Engineer: The target is a DUF2294 domain-containing protein from Leptolyngbyaceae, possibly a single domain of it: MTGSTPTFGQVERTLSQRILALYRAQTGHRLERVTSQIVDHKIVIVLENSVTQPEQLLLGNGKEELAEEIHENLNAVIQPQIRELIEEVVGVSVIDLLSDAKLDTERTGFIALLAEAPRLGDRSGANKNHESRKVS

The starting nanobody is: QVQLQESGGGLVQPGGSLRLSCAASGSLSDINVLGWYRQVPGKERELVATIFPEGLTAFADSARGRFTISRGNAKNTVYLQMNNLKPEDTAVYYCWSPGLPYKGLQTWGQGTQVTVSS

Backbone model:
Amino acid sequence: MTGSTPTFGQVERTLSQRILALYRAQTGHRLERVTSQIVDHKIVIVLENSVTQPEQLLLGNGKEELAEEIHENLNAVIQPQIRELIEEVVGVSVIDLLSDAKLDTERTGFIALLAEAPRLGDRSGANKNHESRKVS
Amino acid sequence: QVQLQESGGGLVQPGGSLRLSCAASGSLSDINVLGWYRQVPGKERELVATIFPEGLTAFADSARGRFTISRGNAKNTVYLQMNNLKPEDTAVYYCWSPGLPYKGLQTWGQGTQVTVSS
Repeated sequence: MTGSTPTFGQVERTLSQRILALYRAQTGHRLERVTSQIVDHKIVIVLENSVTQPEQLLLGNGKEELAEEIHENLNAVIQPQIRELIEEVVGVSVIDLLSDAKLDTERTGFIALLAEAPRLGDRSGANKNHESRKVS
Repeated sequence: QVQLQESGGGLVQPGGSLRLSCAASGSLSDINVLGWYRQVPGKERELVATIFPEGLTAFADSARGRFTISRGNAKNTVYLQMNNLKPEDTAVYYCWSPGLPYKGLQTWGQGTQVTVSS
């Protein structure tokens, strides 16, 4: 990208692409989709197909508790890296990062709370009326 | 930080056998799952075998019946015994762990080359 201010859409796509790459590097597993959306001072991130092959094998053998334990271990390794990625890409500190997963539907969600709303360019594909709510 | 190191790769003729080892710099009793993956250049890594607590094991279809996986008792080592090797088993083999909270475990080893050709 040039030195100009990136749009919300550009940042959201960059974040999604980097998260997909991070998961593949850490687990060898290819996520089907990563969706990232910045809403004011929050980022909502959804991972599709987020259960790795070893976890899938455990689930297929009726070992659900062990699959959940392994998923939590992997999340604990990845989650700090997700926080760092968000701060790097968005340029704002993350004050809290919440997560949960559903292994039966193979989805993982994150909500990042930011120290402040990111100062980015035009909100591509976003509701244009958002700016009309400013005080003045 | 716990690191994983593979060894035991090499050149072998079709029908031959190799035994791969994965050693952890920490105790394997802290690592509840360890998997073996392999990668052919230009392809995604694919799962070969996993070993879980209590000796539970699982194998990809391509490995079932030909490969076995086991833990060393007093060692920080997991073994992959590969028998009746075929040219399509040629790949870099990686050891993998999902990681441990609080220890900063690397999830992949550096890989060991297995080449099956006459």

How does it sit?

Analyst: The model cannot place it reliably, so no starting contacts can be trusted. Every structure and binding change here is computed, not measured. Numbering runs sequentially along each chain, not by an antibody scheme.

Engineer: The first trial makes P53I, L56F and A58R in the binder's CDR2. Better, worse or a tie?

Analyst: Worse, by prediction. The loop loses a rigid proline and gains bulk and a positive charge, but still has no dependable placement.

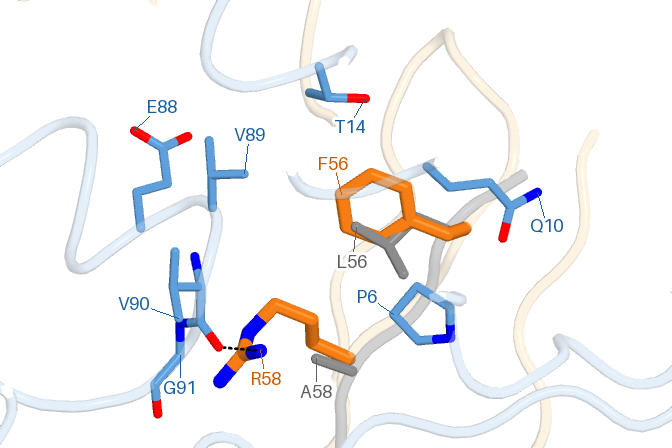
L56F and A58R near target P6, Q10 and E88, with old side chains gray, new ones orange and target residues blue. Each close-up shows one of several predicted models, with close polar atoms joined by dashes; some don't hold up in repeat predictions, and the text doesn't count them.

Engineer: Would P53T in CDR2, with P101R and T107S in CDR3, compromise the hold on the target?

Analyst: Yes, the predicted hold weakens. Replacing two prolines may loosen the loops, though there are no reliable contacts to support that explanation.

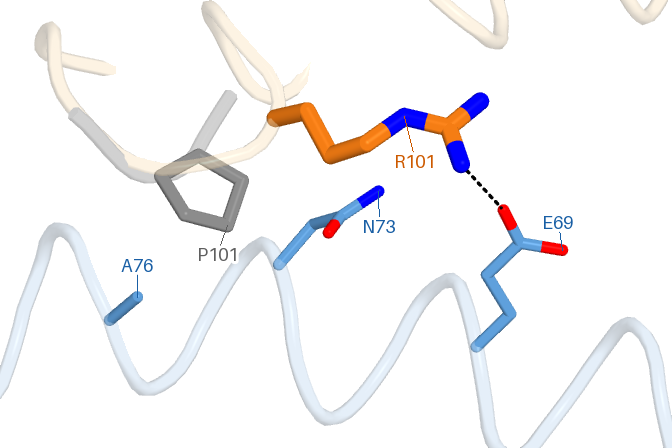
P101R with target E69, N73 and A76.

Engineer: Do W96L, P101S and L105F, all in CDR3, help or hurt?

Analyst: They are predicted to hurt. One aromatic ring goes, another arrives and a proline becomes polar, while the binder's position remains uncertain.

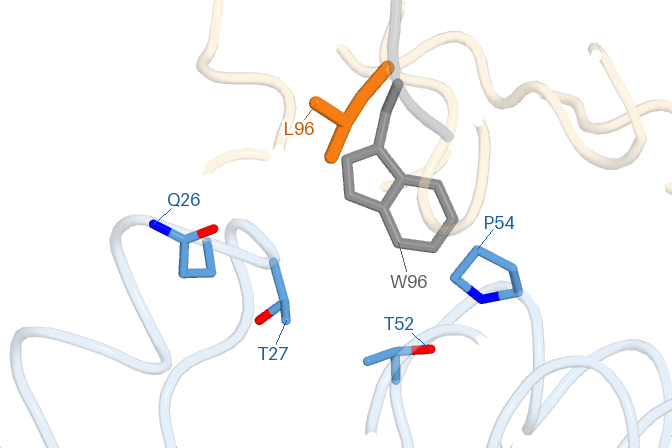
W96L with target Q26, T27, T52 and P54.

Engineer: With T50S in CDR2 and P98G and L100I in CDR3, is binding expected to be kept, gained or lost?

Analyst: Some is likely lost. Serine and glycine offer less surface to bury, and isoleucine only reshapes the leucine. No trustworthy interface appears.

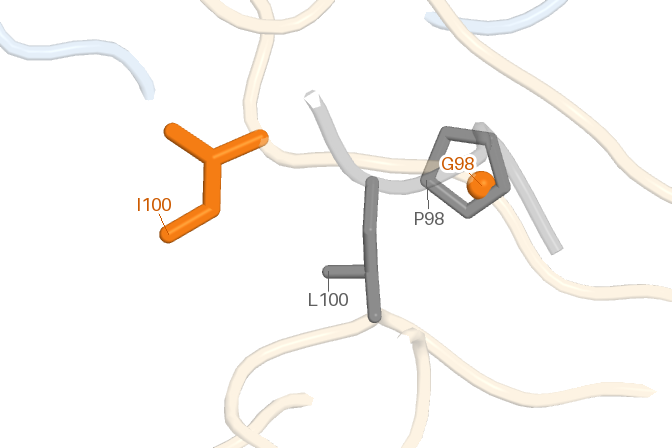
P98G and L100I, with no target residue close enough to draw.

Engineer: How would you tag F52I in CDR2 with P98L and P101R in CDR3?

Analyst: A predicted tie. CDR2 loses a ring and CDR3 two prolines, without the binder finding a definite site. The starting sequence remains the best design so far.

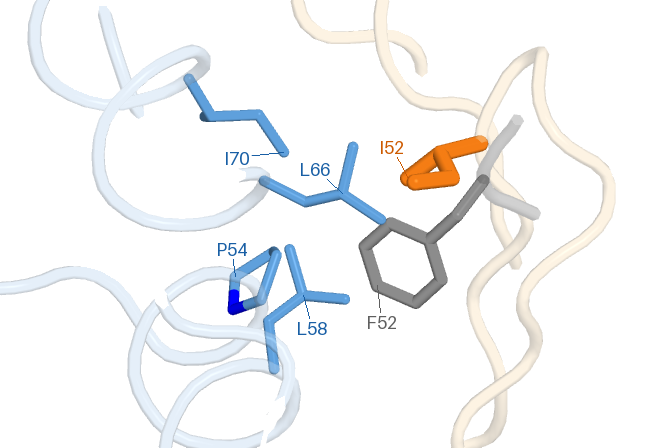
F52I with target P54, L58, L66 and I70.

Engineer: Would N32R in CDR1, plus L105P and T107I in CDR3, weaken the hold?

Analyst: Probably, in the model. These add charge to CDR1 and constrain the CDR3 backbone, but the pose is too uncertain to say which matters.

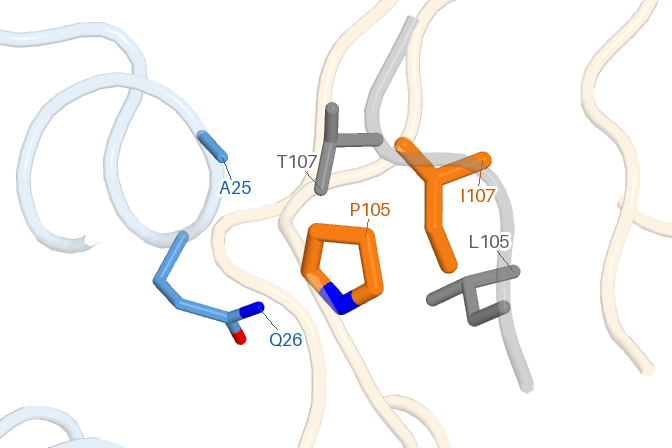
L105P and T107I with target A25 and Q26.

Engineer: What about F52R and L56F in CDR2 with T107M in CDR3: help or harm?

Analyst: The prediction is harm. CDR2 trades a ring for a charge and gains a ring farther along, again without a credible docking position.

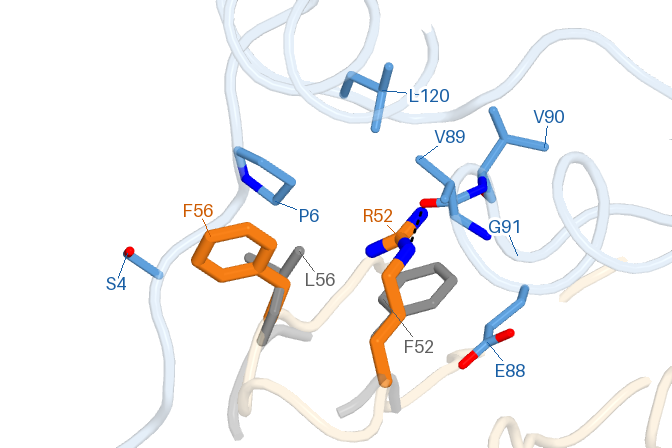
F52R and L56F near target P6, E88 and V89.

Engineer: Does a variant with V33D, F52I and P101F, one in each CDR, keep, gain or lose binding?

Analyst: It is expected to lose binding. Aspartate puts a charge where a hydrophobic side chain sat, which can be costly, but no steady contacts show whether that is the cause.

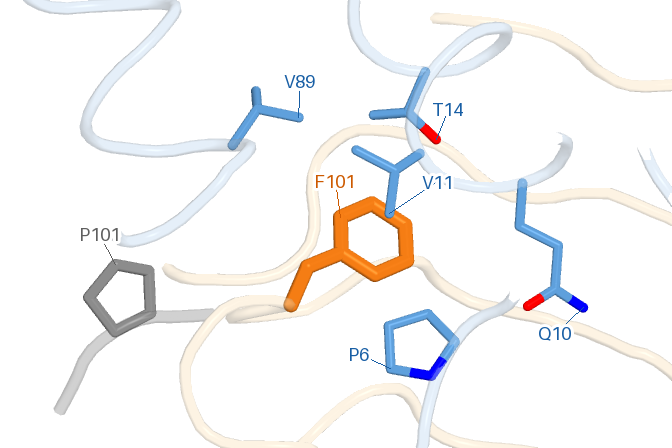
P101F near target P6, Q10, V11 and V89.

Engineer: Is F52P in CDR2, with L100T and T107S in CDR3, better, worse or level?

Analyst: It is modelled as worse. All three side chains shrink, leaving less nonpolar surface, and the placement stays unresolved.

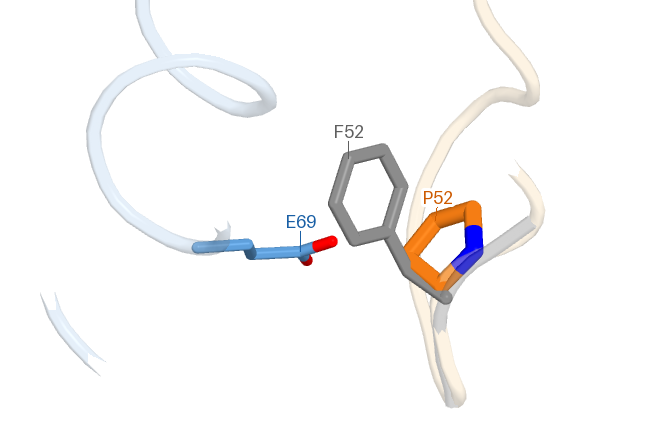
F52P with target E69.

Engineer: Would N32Q, F52L and L105K, again one per CDR, undermine the hold?

Analyst: Yes, the computed hold is weaker. A ring is lost and a leucine becomes charged, with no defined interface to explain the result. None of the mutations up to here is carried forward.

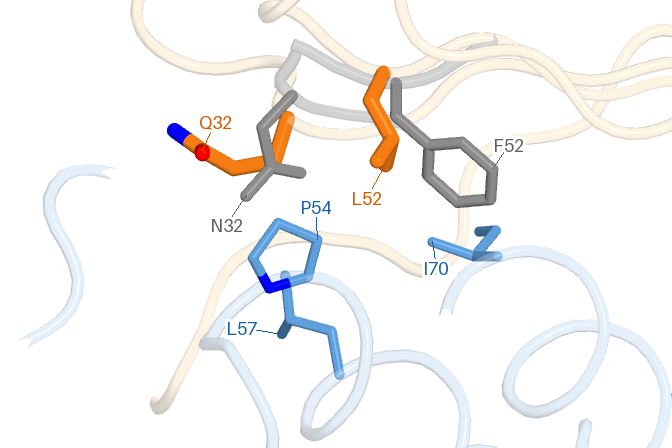
F52L and N32Q with target P54, L57 and I70.

Engineer: Do T50F and A58V in CDR2, with P98L in CDR3, help or hurt?

Analyst: They help greatly in the prediction, and the binder now settles on a helical face of the target. Its F50 lies against target P54 and L58, V58 against target L57, and L98 against target I70 and L74. Larger hydrophobic side chains plausibly suit this patch because they shield it from water.

No single mutation can take the credit, and P98L brought no gain when combined with F52I and P101R. All three carry forward in the best design so far.

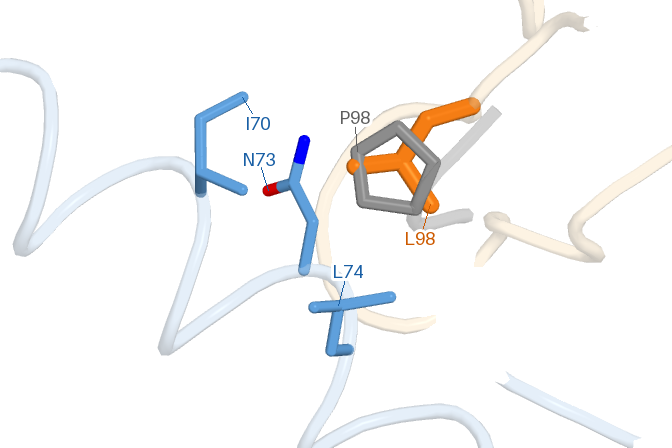
P98L with target I70, N73 and L74.

Engineer: From there, do F50T and F52I in CDR2 and P101K in CDR3 keep, gain or lose binding?

Analyst: A large loss is predicted, and the defined pose disappears. Beforehand, binder F50 covers target P54 and L58, F52 rests on target L58 and L66, and P101 only grazes target N73. Removing both rings from the hydrophobic patch is the likeliest cause, though the lysine may contribute. V58 and L98 do not hold this variant in place.

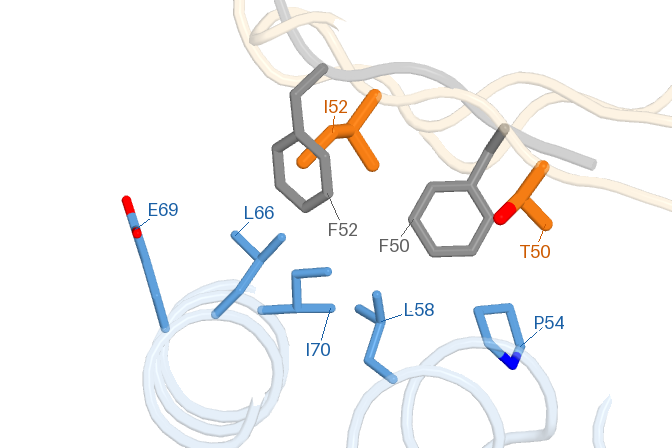
F52I and F50T with target P54, L58, L66 and I70.

Engineer: What tag goes on S29A and V33I in CDR1 with G104P in CDR3?

Analyst: Better, as predicted binding goes, and all three are kept. Binder position 29 has no consistent target contact either way. The longer I33 just reaches target I70, while binder L98 stops packing against that residue. P104 loses the glycine's faint touch on target V77. These contacts do not explain the gain, although proline might help by stiffening CDR3.

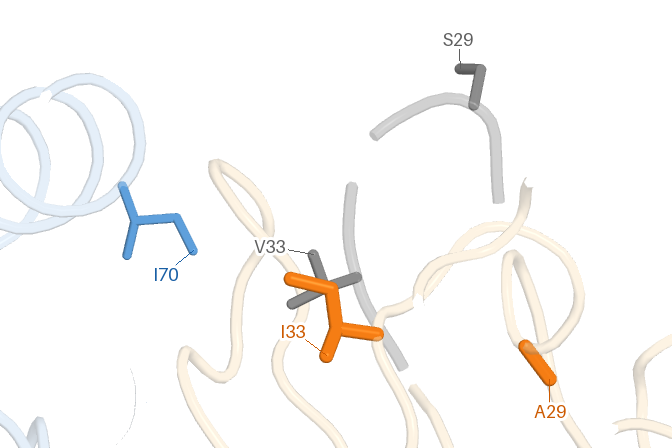
V33I and S29A with target I70.

Engineer: Would L56D in CDR2, with P101R and K103R in CDR3, compromise the hold?

Analyst: Yes, it is predicted to weaken, so these are dropped. Binder L56 brushes target K63 and L66, whereas D56 keeps neither contact, even with a lysine there to pair with. R101 replaces the proline's light touch on target V77 with packing against N73, and R103 reaches target Q81, where the lysine had no steady partner. Those additions may not repay the lost nonpolar contact and loop rigidity. More contacts need not mean a better design.

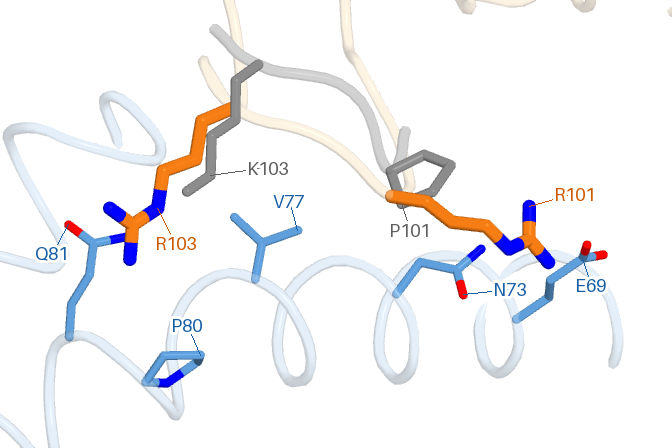
P101R and K103R with target N73, V77 and Q81.

Engineer: Next are F59P in CDR2 and L98N and L105N in CDR3. Help or hurt?

Analyst: The model says they help, and this becomes the best design so far. Binder F59 only skims target L57 and N61, while P59 hydrogen-bonds to N61 through its backbone. L98 gives up a light contact with target L74, and L105 its packing against Q26, L74 and V77. Neither asparagine makes steady contact.

Elsewhere, binder A60 gains target L57 and Y102 gains P54 and I70, while binder L100 and Q106 stop packing against target N73 and T27, respectively. Binder P104 now covers the residues L105 left. CDR3 appears to reseat itself, which may outweigh the lost leucines, but the three effects cannot be separated.

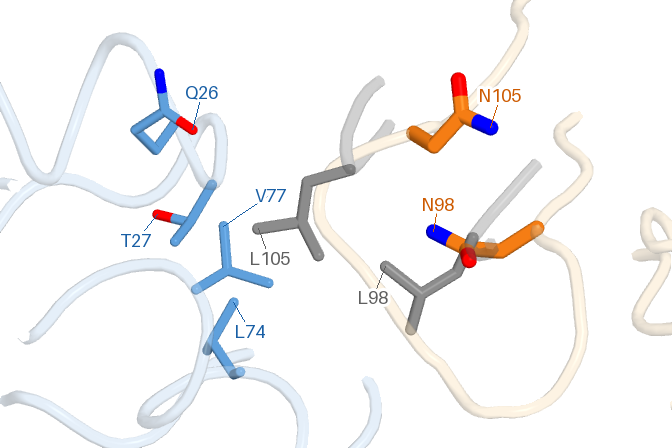
L105N and L98N with target Q26, T27, L74 and V77.

Engineer: With F50G in CDR2 and Y102D and P104L in CDR3, is binding kept, gained or lost?

Analyst: A large loss is expected, and the binder can no longer be placed with confidence. Beforehand, its F50 lies against target P54, L57 and L58, Y102 against P54, I70 and L74, and P104 against Q26, L74 and V77. Glycine removes a ring, aspartate brings charge to a greasy surface, and leucine releases the proline's backbone constraint. Any of these could contribute.

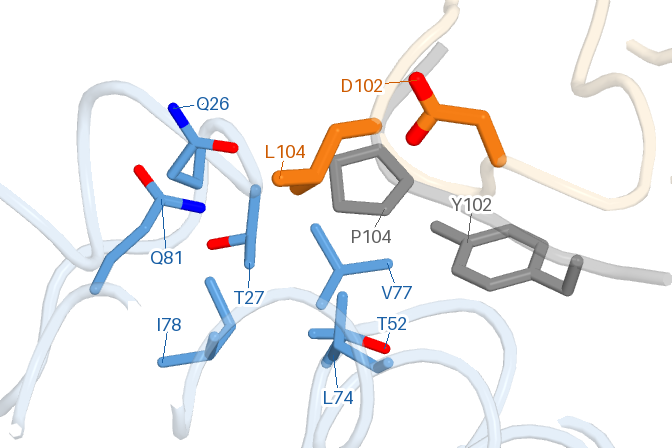
P104L and Y102D with target Q26, L74 and V77.

Engineer: Which design is best overall?

Analyst: The one carrying S29A, V33I, T50F, A58V, F59P, P98N, G104P and L105N. Its predicted binding is far better than at the start, and its modelled interface is confident.

Its sequence is: QVQLQESGGGLVQPGGSLRLSCAASGSLADINILGWYRQVPGKERELVAFIFPEGLTVPADSARGRFTISRGNAKNTVYLQMNNLKPEDTAVYYCWSNGLPYKPNQTWGQGTQVTVSS

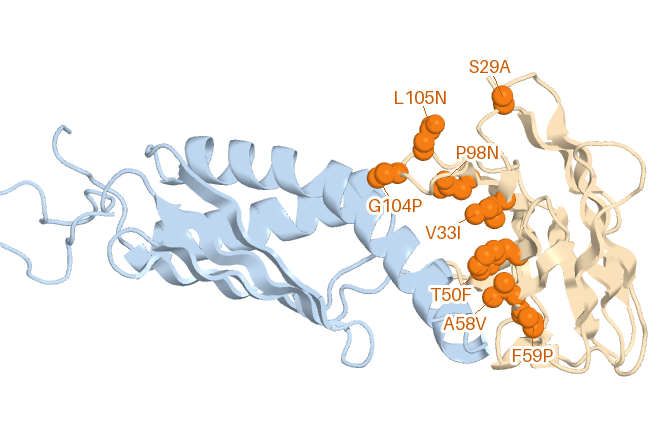
The final complex, with the target pale blue, the binder pale orange and side chains that differ from the start as orange spheres.

Engineer: What does this target want from a binder?

Analyst: The predictions favor hydrophobic cover over the target's helical P54, L57, L58, L66, I70, L74 and V77. The binder supplies aromatic rings at F50, F52, W96 and Y102, with nonpolar side chains at L47, V58, A60 and P104 filling in and L56 lying against target K63.

Polar contacts complete the interface. Binder E44 forms a salt bridge with target R24, the backbones of R45 and L47 hydrogen-bond to target Q53, R64 and the P59 backbone bond to target N61, and Q106 bonds to the backbone of target T27. Binder positions 98 and 105 can be polar in this final arrangement.

The predictions argue against stripping the rings from binder positions 50, 52 and 102, or putting aspartate at 56 or 102. Since the mutations came in groups, they support these combinations more firmly than any single substitution.